Biochemist: The target is the Phage-Barnase-EndoU-ColicinE5/D-RelE like nuclease 3 domain-containing protein from Chloroflexota.

Target sequence: MEAKPRYYVNDLANLTEPHHVLLIGSICPEWVAGIADLTADNLELVLTQPRLQYIRSKADGRIRFLDLALQAVLDPDEVHRNRHPNNAIFYKRLGPRGYLKVVVWLQREKTDRQHSIGDFYPRDAVRVERARGAMLVWRKA

Starting binder: GLEVEIDGASDPEALLRLVLERAVALKRDDPDARETPLVLTGPDGREYVAEVTFDRSGSADESSIVRVRVFLVDVER

A model of the two together, with the target as the first chain:
């Protein structure tokens, strides 16, 4: 089986082939410093076509928050670790009782892969707040 | 029993019935699900999100649901 090289598209509408990626922006290293030490040449964050397709396939309607997820990774309210050492969890406020949880897969190896959004969905604020003591690595002032 | 918390709804009972119906359908499609988010439009036309927790059974009926938390979406699209 051959994998095509990744191809950058400039618009969500063009994210249509399995090897396509949409460049979201650069991860701020300070936000994830408690999880991984990122270097200046390893900051790219993308959305891959297969992950977009996976998220669209969910019958629970989470795809409705795609635009907010893209914003959240560039302007989070807080960032957590979790038990998977390569995950950074970006939270963006979703009203008084909720957050949008965005799972980012960090690529720390020299294999030259971009970081990517793995998933997103709403989360009860109580659960986010309870997790802070163990999981919080960065929070907006 | 079923733990329920609903915030922001004018008719919480109607919203709960809708959430339970949607959650059963999701469990039917994914019998291994233990939790699921759910985005829905309530009977009042407003947008809500739910966090639904299932027991460990593979059953796709309301008895498999052990917790529901629902809140109003408060962001512009």
């Amino acid at each position: 089986m051959e994998a095509k090289p990744r191809y950058y598209v400039n618009d969500l509408a063009n994210l249509t082939e399995p090897h396509h990626v949409l460049l979201i922006g650069s991860i701020c290293p300070e936000w994830v410093a408690g999880i991984a030490d990122l270097t200046a040449d390893n900051l790219e964050l993308v959305l891959t076509q297969p992950r977009l397709q996976y998220i669209r396939s969910k019958a629970d309607g989470r795809i409705r928050f795609l635009d907010l997820a893209l914003q959240a990774v560039l302007d989070p309210d807080e960032v957590h670790r979790n038990r998977h050492p390569n995950n950074a969890i970006f939270y963006k406020r979703l009203g008084p009782r909720g957050y949008l949880k965005v799972v980012v897969w960090l690529q720390r190896e020299k294999t030259d892969r971009q970081h990517s959004i793995g998933d997103f969905y709403p989360r009860d604020a109580v659960r986010v707040e309870r997790a802070r003591g163990a999981m919080l690595v960065w929070r907006k002032a | 029993g079923l733990e329920v918390e609903i915030d922001g709804a004018s008719d919480p009972e109607a919203l709960l019935r809708l959430v339970l119906e949607r959650a059963v359908a999701l469990k039917r499609d994914d019998p291994d699900a233990r939790e699921t988010p759910l985005v829905l439009t309530g009977p009042d036309g407003r947008e809500y999100v739910a966090e639904v927790t299932f027991d460990r059974s593979g059953s796709a009926d309301e008895s498999s649901i052990v917790r529901v938390r629902v809140f109003l979406v408060d962001v512009e699209r």

Structural biologist: Every structure and every effect on binding described here comes from computation rather than measurement.

Biochemist: The first candidate makes the binder replacements E5->A, E35->W, F71->D and D74->N. How does it fare?

Structural biologist: It is expected to hurt badly, and no reliable complex emerges. In the starting binder, E5 forms a salt bridge with target R97, E35 pairs with target R123 and R127, and F71 lies against target R97 and G98. Losing those charges and the ring may all contribute. We keep the start as the working design.

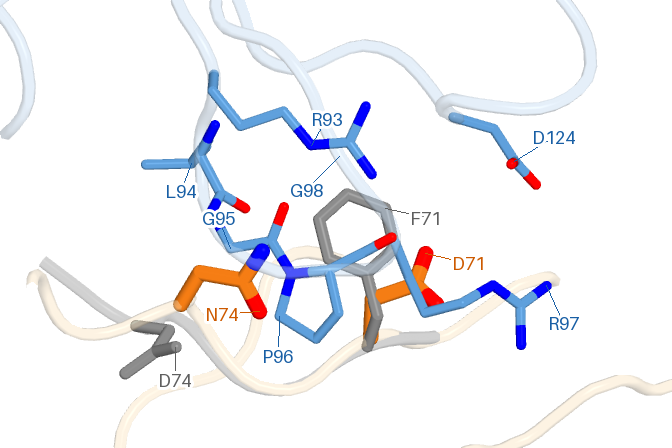
F71->D and D74->N are laid onto the earlier pose near target L94, R97 and G98, with old side chains gray, new ones orange and target residues blue. Only one of the repeated predictions is pictured each time, with dashes for its possible hydrogen bonds; the text goes by what most predictions agree on, which may be fewer bonds.

Biochemist: What about L38->E, in the binder's second strand?

Structural biologist: That is expected to hurt severely, leaving the pose uncertain. L38 touches target D60, so glutamate could bring like charges together, though losing leucine might also disturb the binder's own fold.

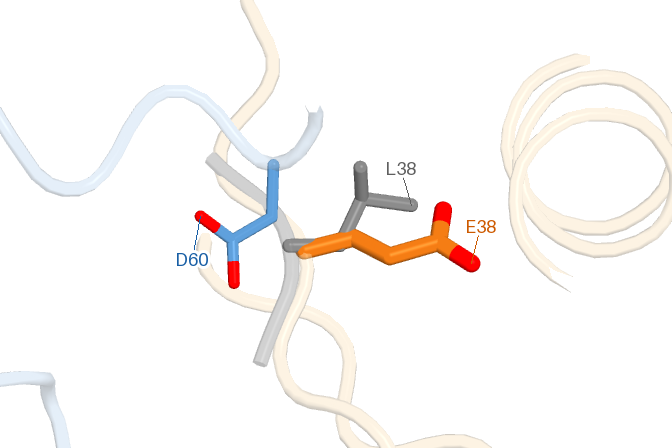
L38->E is shown beside target D60.

Biochemist: And next door, V39->L?

Structural biologist: Again it is expected to hurt greatly, with no dependable pose. V39 makes a backbone hydrogen bond with target D60 and nestles against G61, R64 and F65. Leucine is longer and less suited to a strand, so it may upset a close fit.

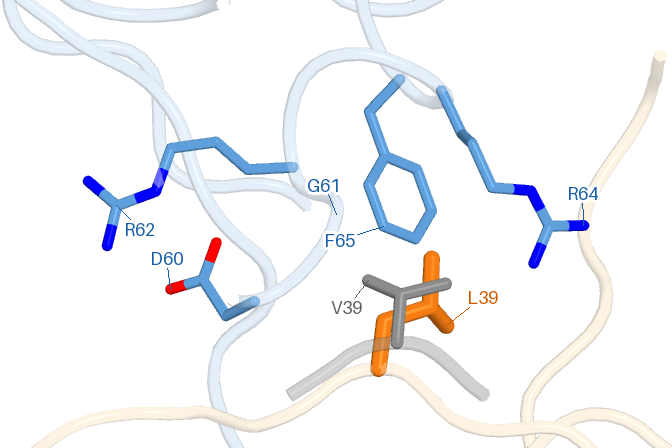
V39->L is shown among target D60, G61, R64 and F65.

Biochemist: Suppose we combine D7->E, P37->R, L38->R and R77->W.

Structural biologist: The set is expected to hurt a great deal, and its placement is unresolved. Binder D7 pairs with target R97, P37 rests on target Y121 and P122, and L38 meets target D60. The new arginines may suit this arginine-rich surface poorly, but no replacement is isolated.

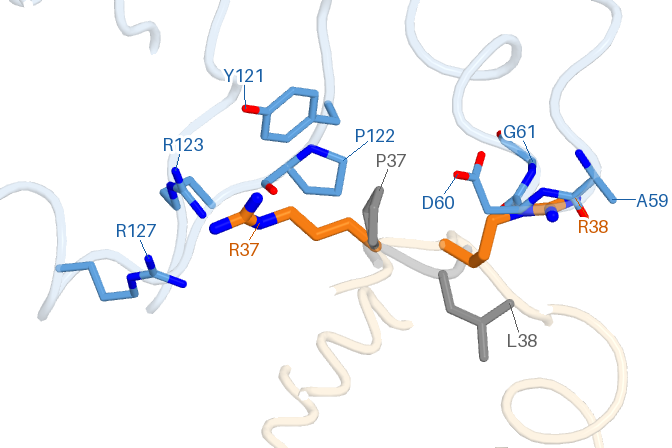
P37->R and L38->R are laid onto the earlier pose near target D60, Y121 and P122.

Biochemist: How do R22->H, L26->R, E47->L and F71->L do together?

Structural biologist: They are expected to hurt heavily, giving no trustworthy complex. In the binder's helix, R22 hydrogen-bonds to the backbone of target A59, while L26 covers target A59 and D60. The set also removes the acid that pairs with target R64 and the ring beside target R97, so several losses could add up.

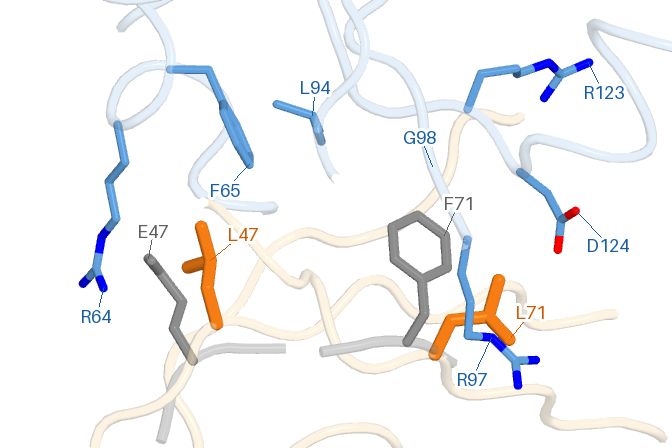
F71->L and E47->L are shown with target R64, F65, R97 and G98.

Biochemist: What happens with E35->D and E51->K?

Structural biologist: This pair is expected to hurt sharply, and the pose is again in doubt. Both binder glutamates form salt bridges with target R123 and R127. Aspartate shortens one's reach, and lysine reverses the other's charge, plausibly repelling those arginines.

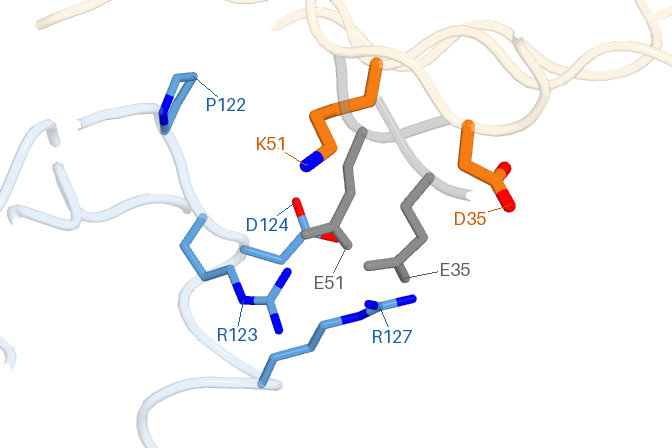
E51->K and E35->D are shown near target R123, D124 and R127.

Biochemist: Then consider D7->E, D29->A, A33->K and P37->F.

Structural biologist: This candidate is expected to help, and it becomes the working design. Binder F37 retains proline's contacts with target Y121 and P122 and also reaches D60 and R62. E7 keeps the salt bridge to target R97 and now lies along it, while positions 29 and 33 make no lasting target contact. Binder T41 gains a hydrogen bond to target R64, although some salt bridges to R123 and R127 disappear. Broader coverage may explain the gain, but the credit is shared.

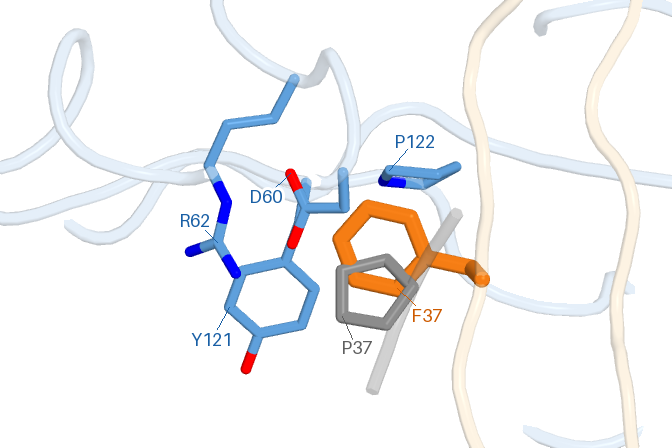
P37->F is shown with target D60, R62, Y121 and P122.

Biochemist: From there, what about E7->Q, L38->Y, E47->D and V49->A?

Structural biologist: They are expected to hurt badly, with no convincing pose. Glutamine lacks the charge that pairs with target R97, aspartate may fall short of target R64, and alanine offers less surface to target F65 and P122. Tyrosine adds bulk where L38 only grazes target D60. Any of these could matter.

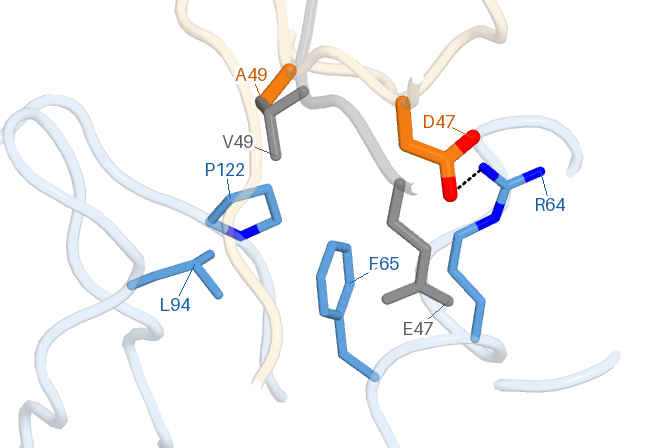
V49->A and E47->D are shown near target R64, F65 and P122.

Biochemist: And F37->W alone?

Structural biologist: Tryptophan is expected to hurt markedly. It gives up target D60, R62 and Y121, lying instead against P122, R123 and D124. I infer that the larger ring does not fit where phenylalanine sits.

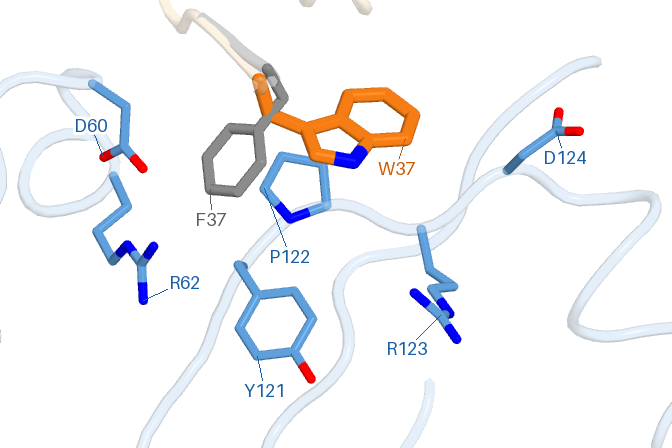
F37->W is shown among target D60, R62, Y121, P122, R123 and D124.

Biochemist: How about E35->D, D74->V, V75->A and R77->Q?

Structural biologist: That combination is expected to hurt. Binder D35 loses the salt bridge to target R127, and A75 only brushes target L68 and L94, which valine covers. V74 keeps the backbone hydrogen bond to target L94 and adds contact with G95, apparently too little compensation. Binder E7 also loses its salt bridge to target R97.

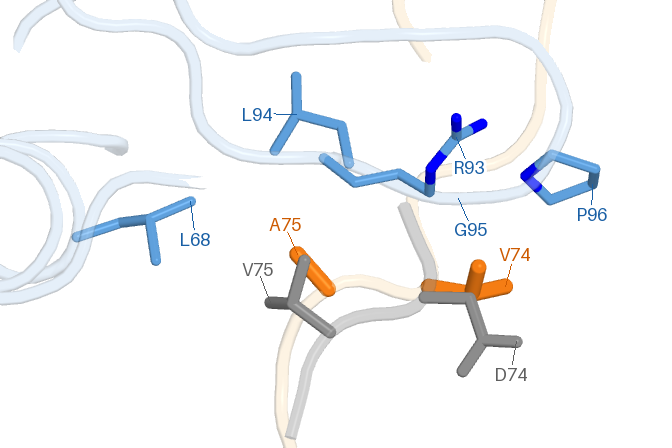
D74->V and V75->A are shown near target L68, L94 and G95.

Biochemist: What do E5->A and F71->L give?

Structural biologist: Together they are expected to hurt substantially. The salt bridge from binder position 5 to target R97 vanishes. L71 still touches R97 but misses target L94 and G98, both of which the ring reaches. Either loss could be responsible.

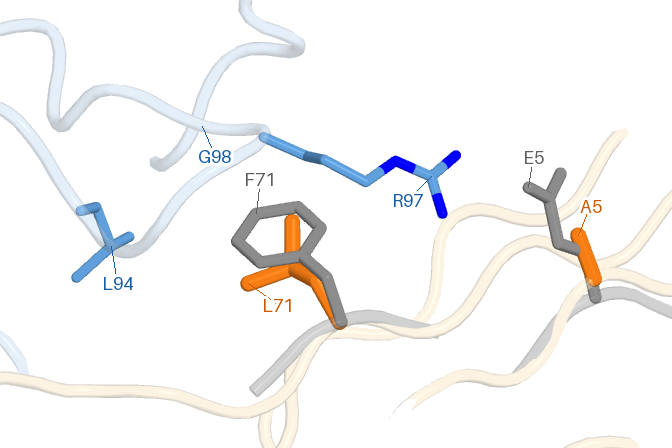
F71->L and E5->A are shown with target L94, R97 and G98.

Biochemist: And V75->A by itself?

Structural biologist: It is expected to hurt. Valine in this binder loop meets target L68 and L94, whereas alanine holds neither. With the replacement isolated, that hydrophobic contact looks useful.

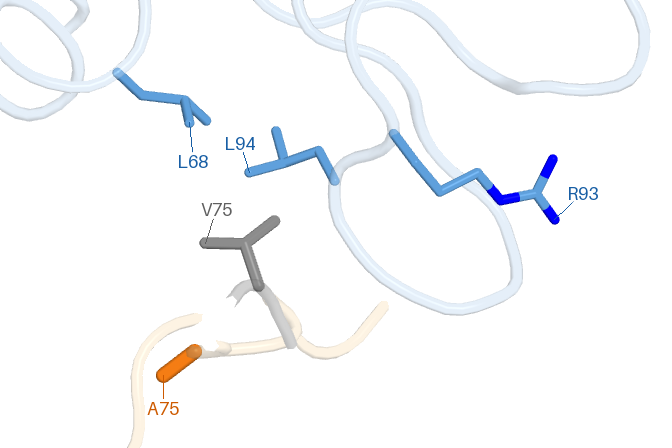
V75->A is shown beside target L68 and L94.

Biochemist: What does E51->F do in the binder's third strand?

Structural biologist: It is expected to help, so we carry it forward. In the preceding working design, E51 has no salt bridge left and sits near the like charge of target D124. Phenylalanine presumably relieves that repulsion, and it lies across target P122, R123 and D124. Even charged residues can offer a ring some nonpolar surface.

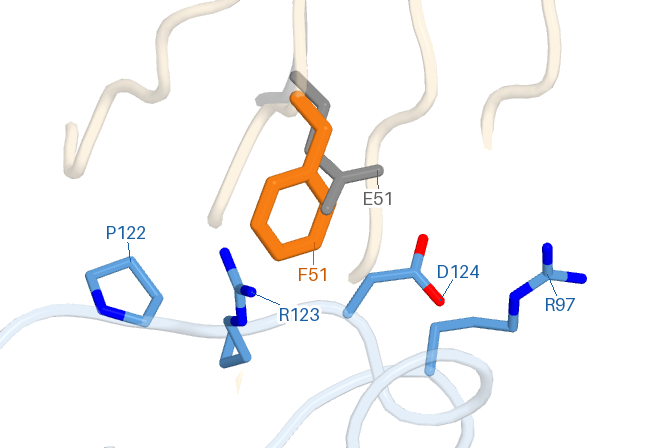
E51->F is shown against target P122, R123 and D124.

Biochemist: Suppose we make the reversions E7->D, K33->A, F37->P and F51->E.

Structural biologist: They are expected to hurt strongly. Binder P37 no longer reaches target D60 and R62. E51 regains a salt bridge to target R127 but again sits near D124. Since D7 still pairs with target R97, losing the rings seems the likelier cause.

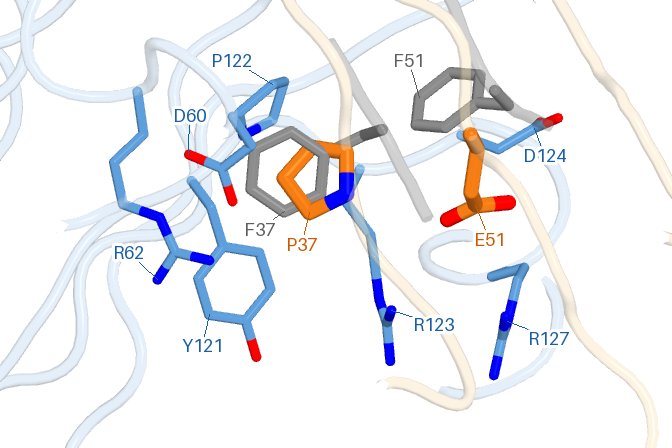
F51->E and F37->P are shown near target D60, R62, Y121, P122, D124 and R127.

Biochemist: And E7->D, F37->P and F51->E with D61->E?

Structural biologist: This too is expected to hurt, though less. Binder P37 touches only target P122, E51 again meets both target R127 and D124, and D7 loses its salt bridge to target R97. Binder positions 33 and 61 have no stable target contact, so the contacts do not explain the milder loss.

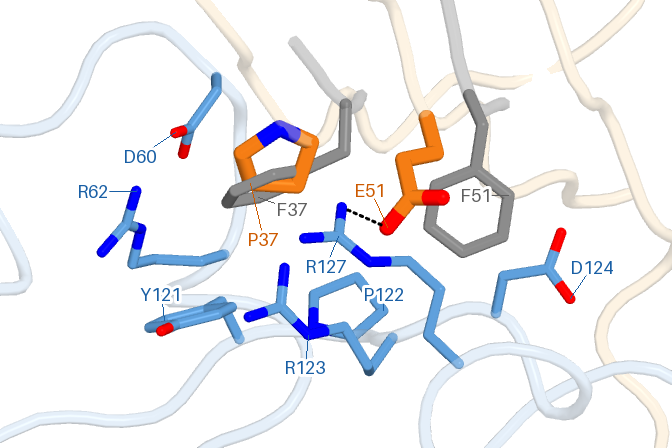
F51->E and F37->P are shown with target Y121, P122, R123, D124 and R127.

Biochemist: What about E35->D with T41->I?

Structural biologist: The pair is expected to help and joins the working design. Binder I41 trades a hydrogen bond to target R64 for nonpolar contact with it, while D35 gives up its salt bridge and only skims target R127. Isoleucine may suit arginine's long hydrocarbon stem, though neither replacement is isolated.

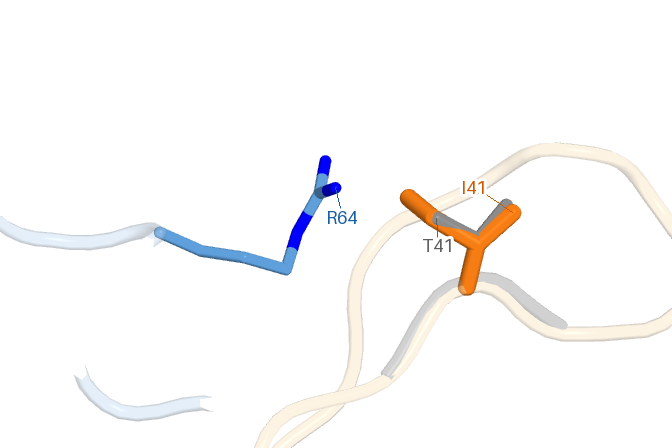
T41->I is shown beside target R64.

Biochemist: And V49->I?

Structural biologist: It is expected to hurt considerably. Isoleucine keeps valine's contacts with target F65 and P122 and adds L94, while binder K33 comes near the like charge of target R62. The contacts do not clearly explain so large a loss, although crowding is possible.

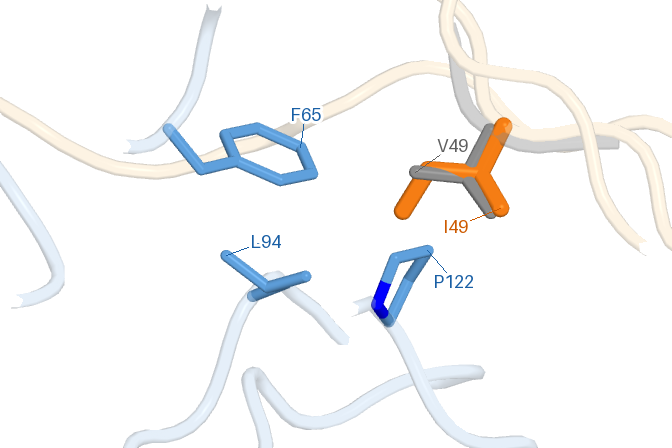
V49->I is shown among target F65, L94 and P122.

Biochemist: Which design comes out best overall?

Structural biologist: The one carrying D7->E, D29->A, A33->K, E35->D, P37->F, T41->I and E51->F. It has a confidently modelled interface and is predicted to bind far better than the start.

Its sequence is: GLEVEIEGASDPEALLRLVLERAVALKRADPDKRDTFLVLIGPDGREYVAFVTFDRSGSADESSIVRVRVFLVDVER

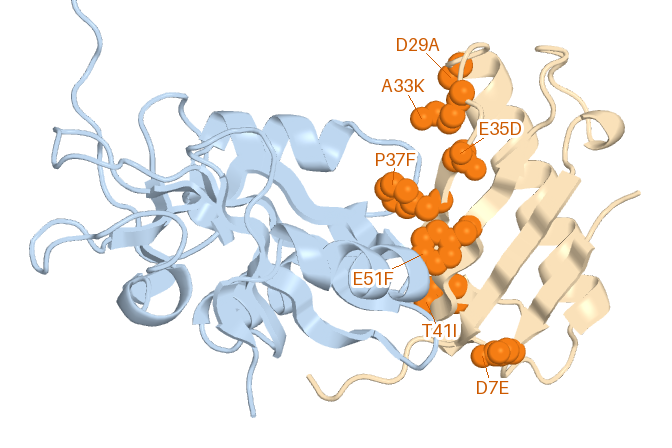
The whole complex shows the target in pale blue and the binder in pale orange, with side chains that differ from the start as orange spheres.

Biochemist: So what does this target want from a binder?

Structural biologist: The predictions favor a sheet with closely fitted hydrophobic side chains. Valines at binder positions 39 and 49 meet target F65 and P122, with the backbone of 39 bonded to target D60. Phenylalanine suits position 37 beside target R62 and Y121, position 51 across target P122 to D124, and probably position 71 beside target L94 and R97. V75 covers target L68, and I41 appears to suit target R64. Acids at binder positions 5 and 7 pair with target R97, and one at 47 pairs with target R64, though their individual worth is not isolated.

The predictions argue against enlarging V39, V49 or F37, trimming V75, putting glutamate at 38, or leaving an unpaired acid at 51 near target D124. On this arginine-rich surface, they favor a nonpolar side chain of the right size at several positions where a charge might seem the obvious choice.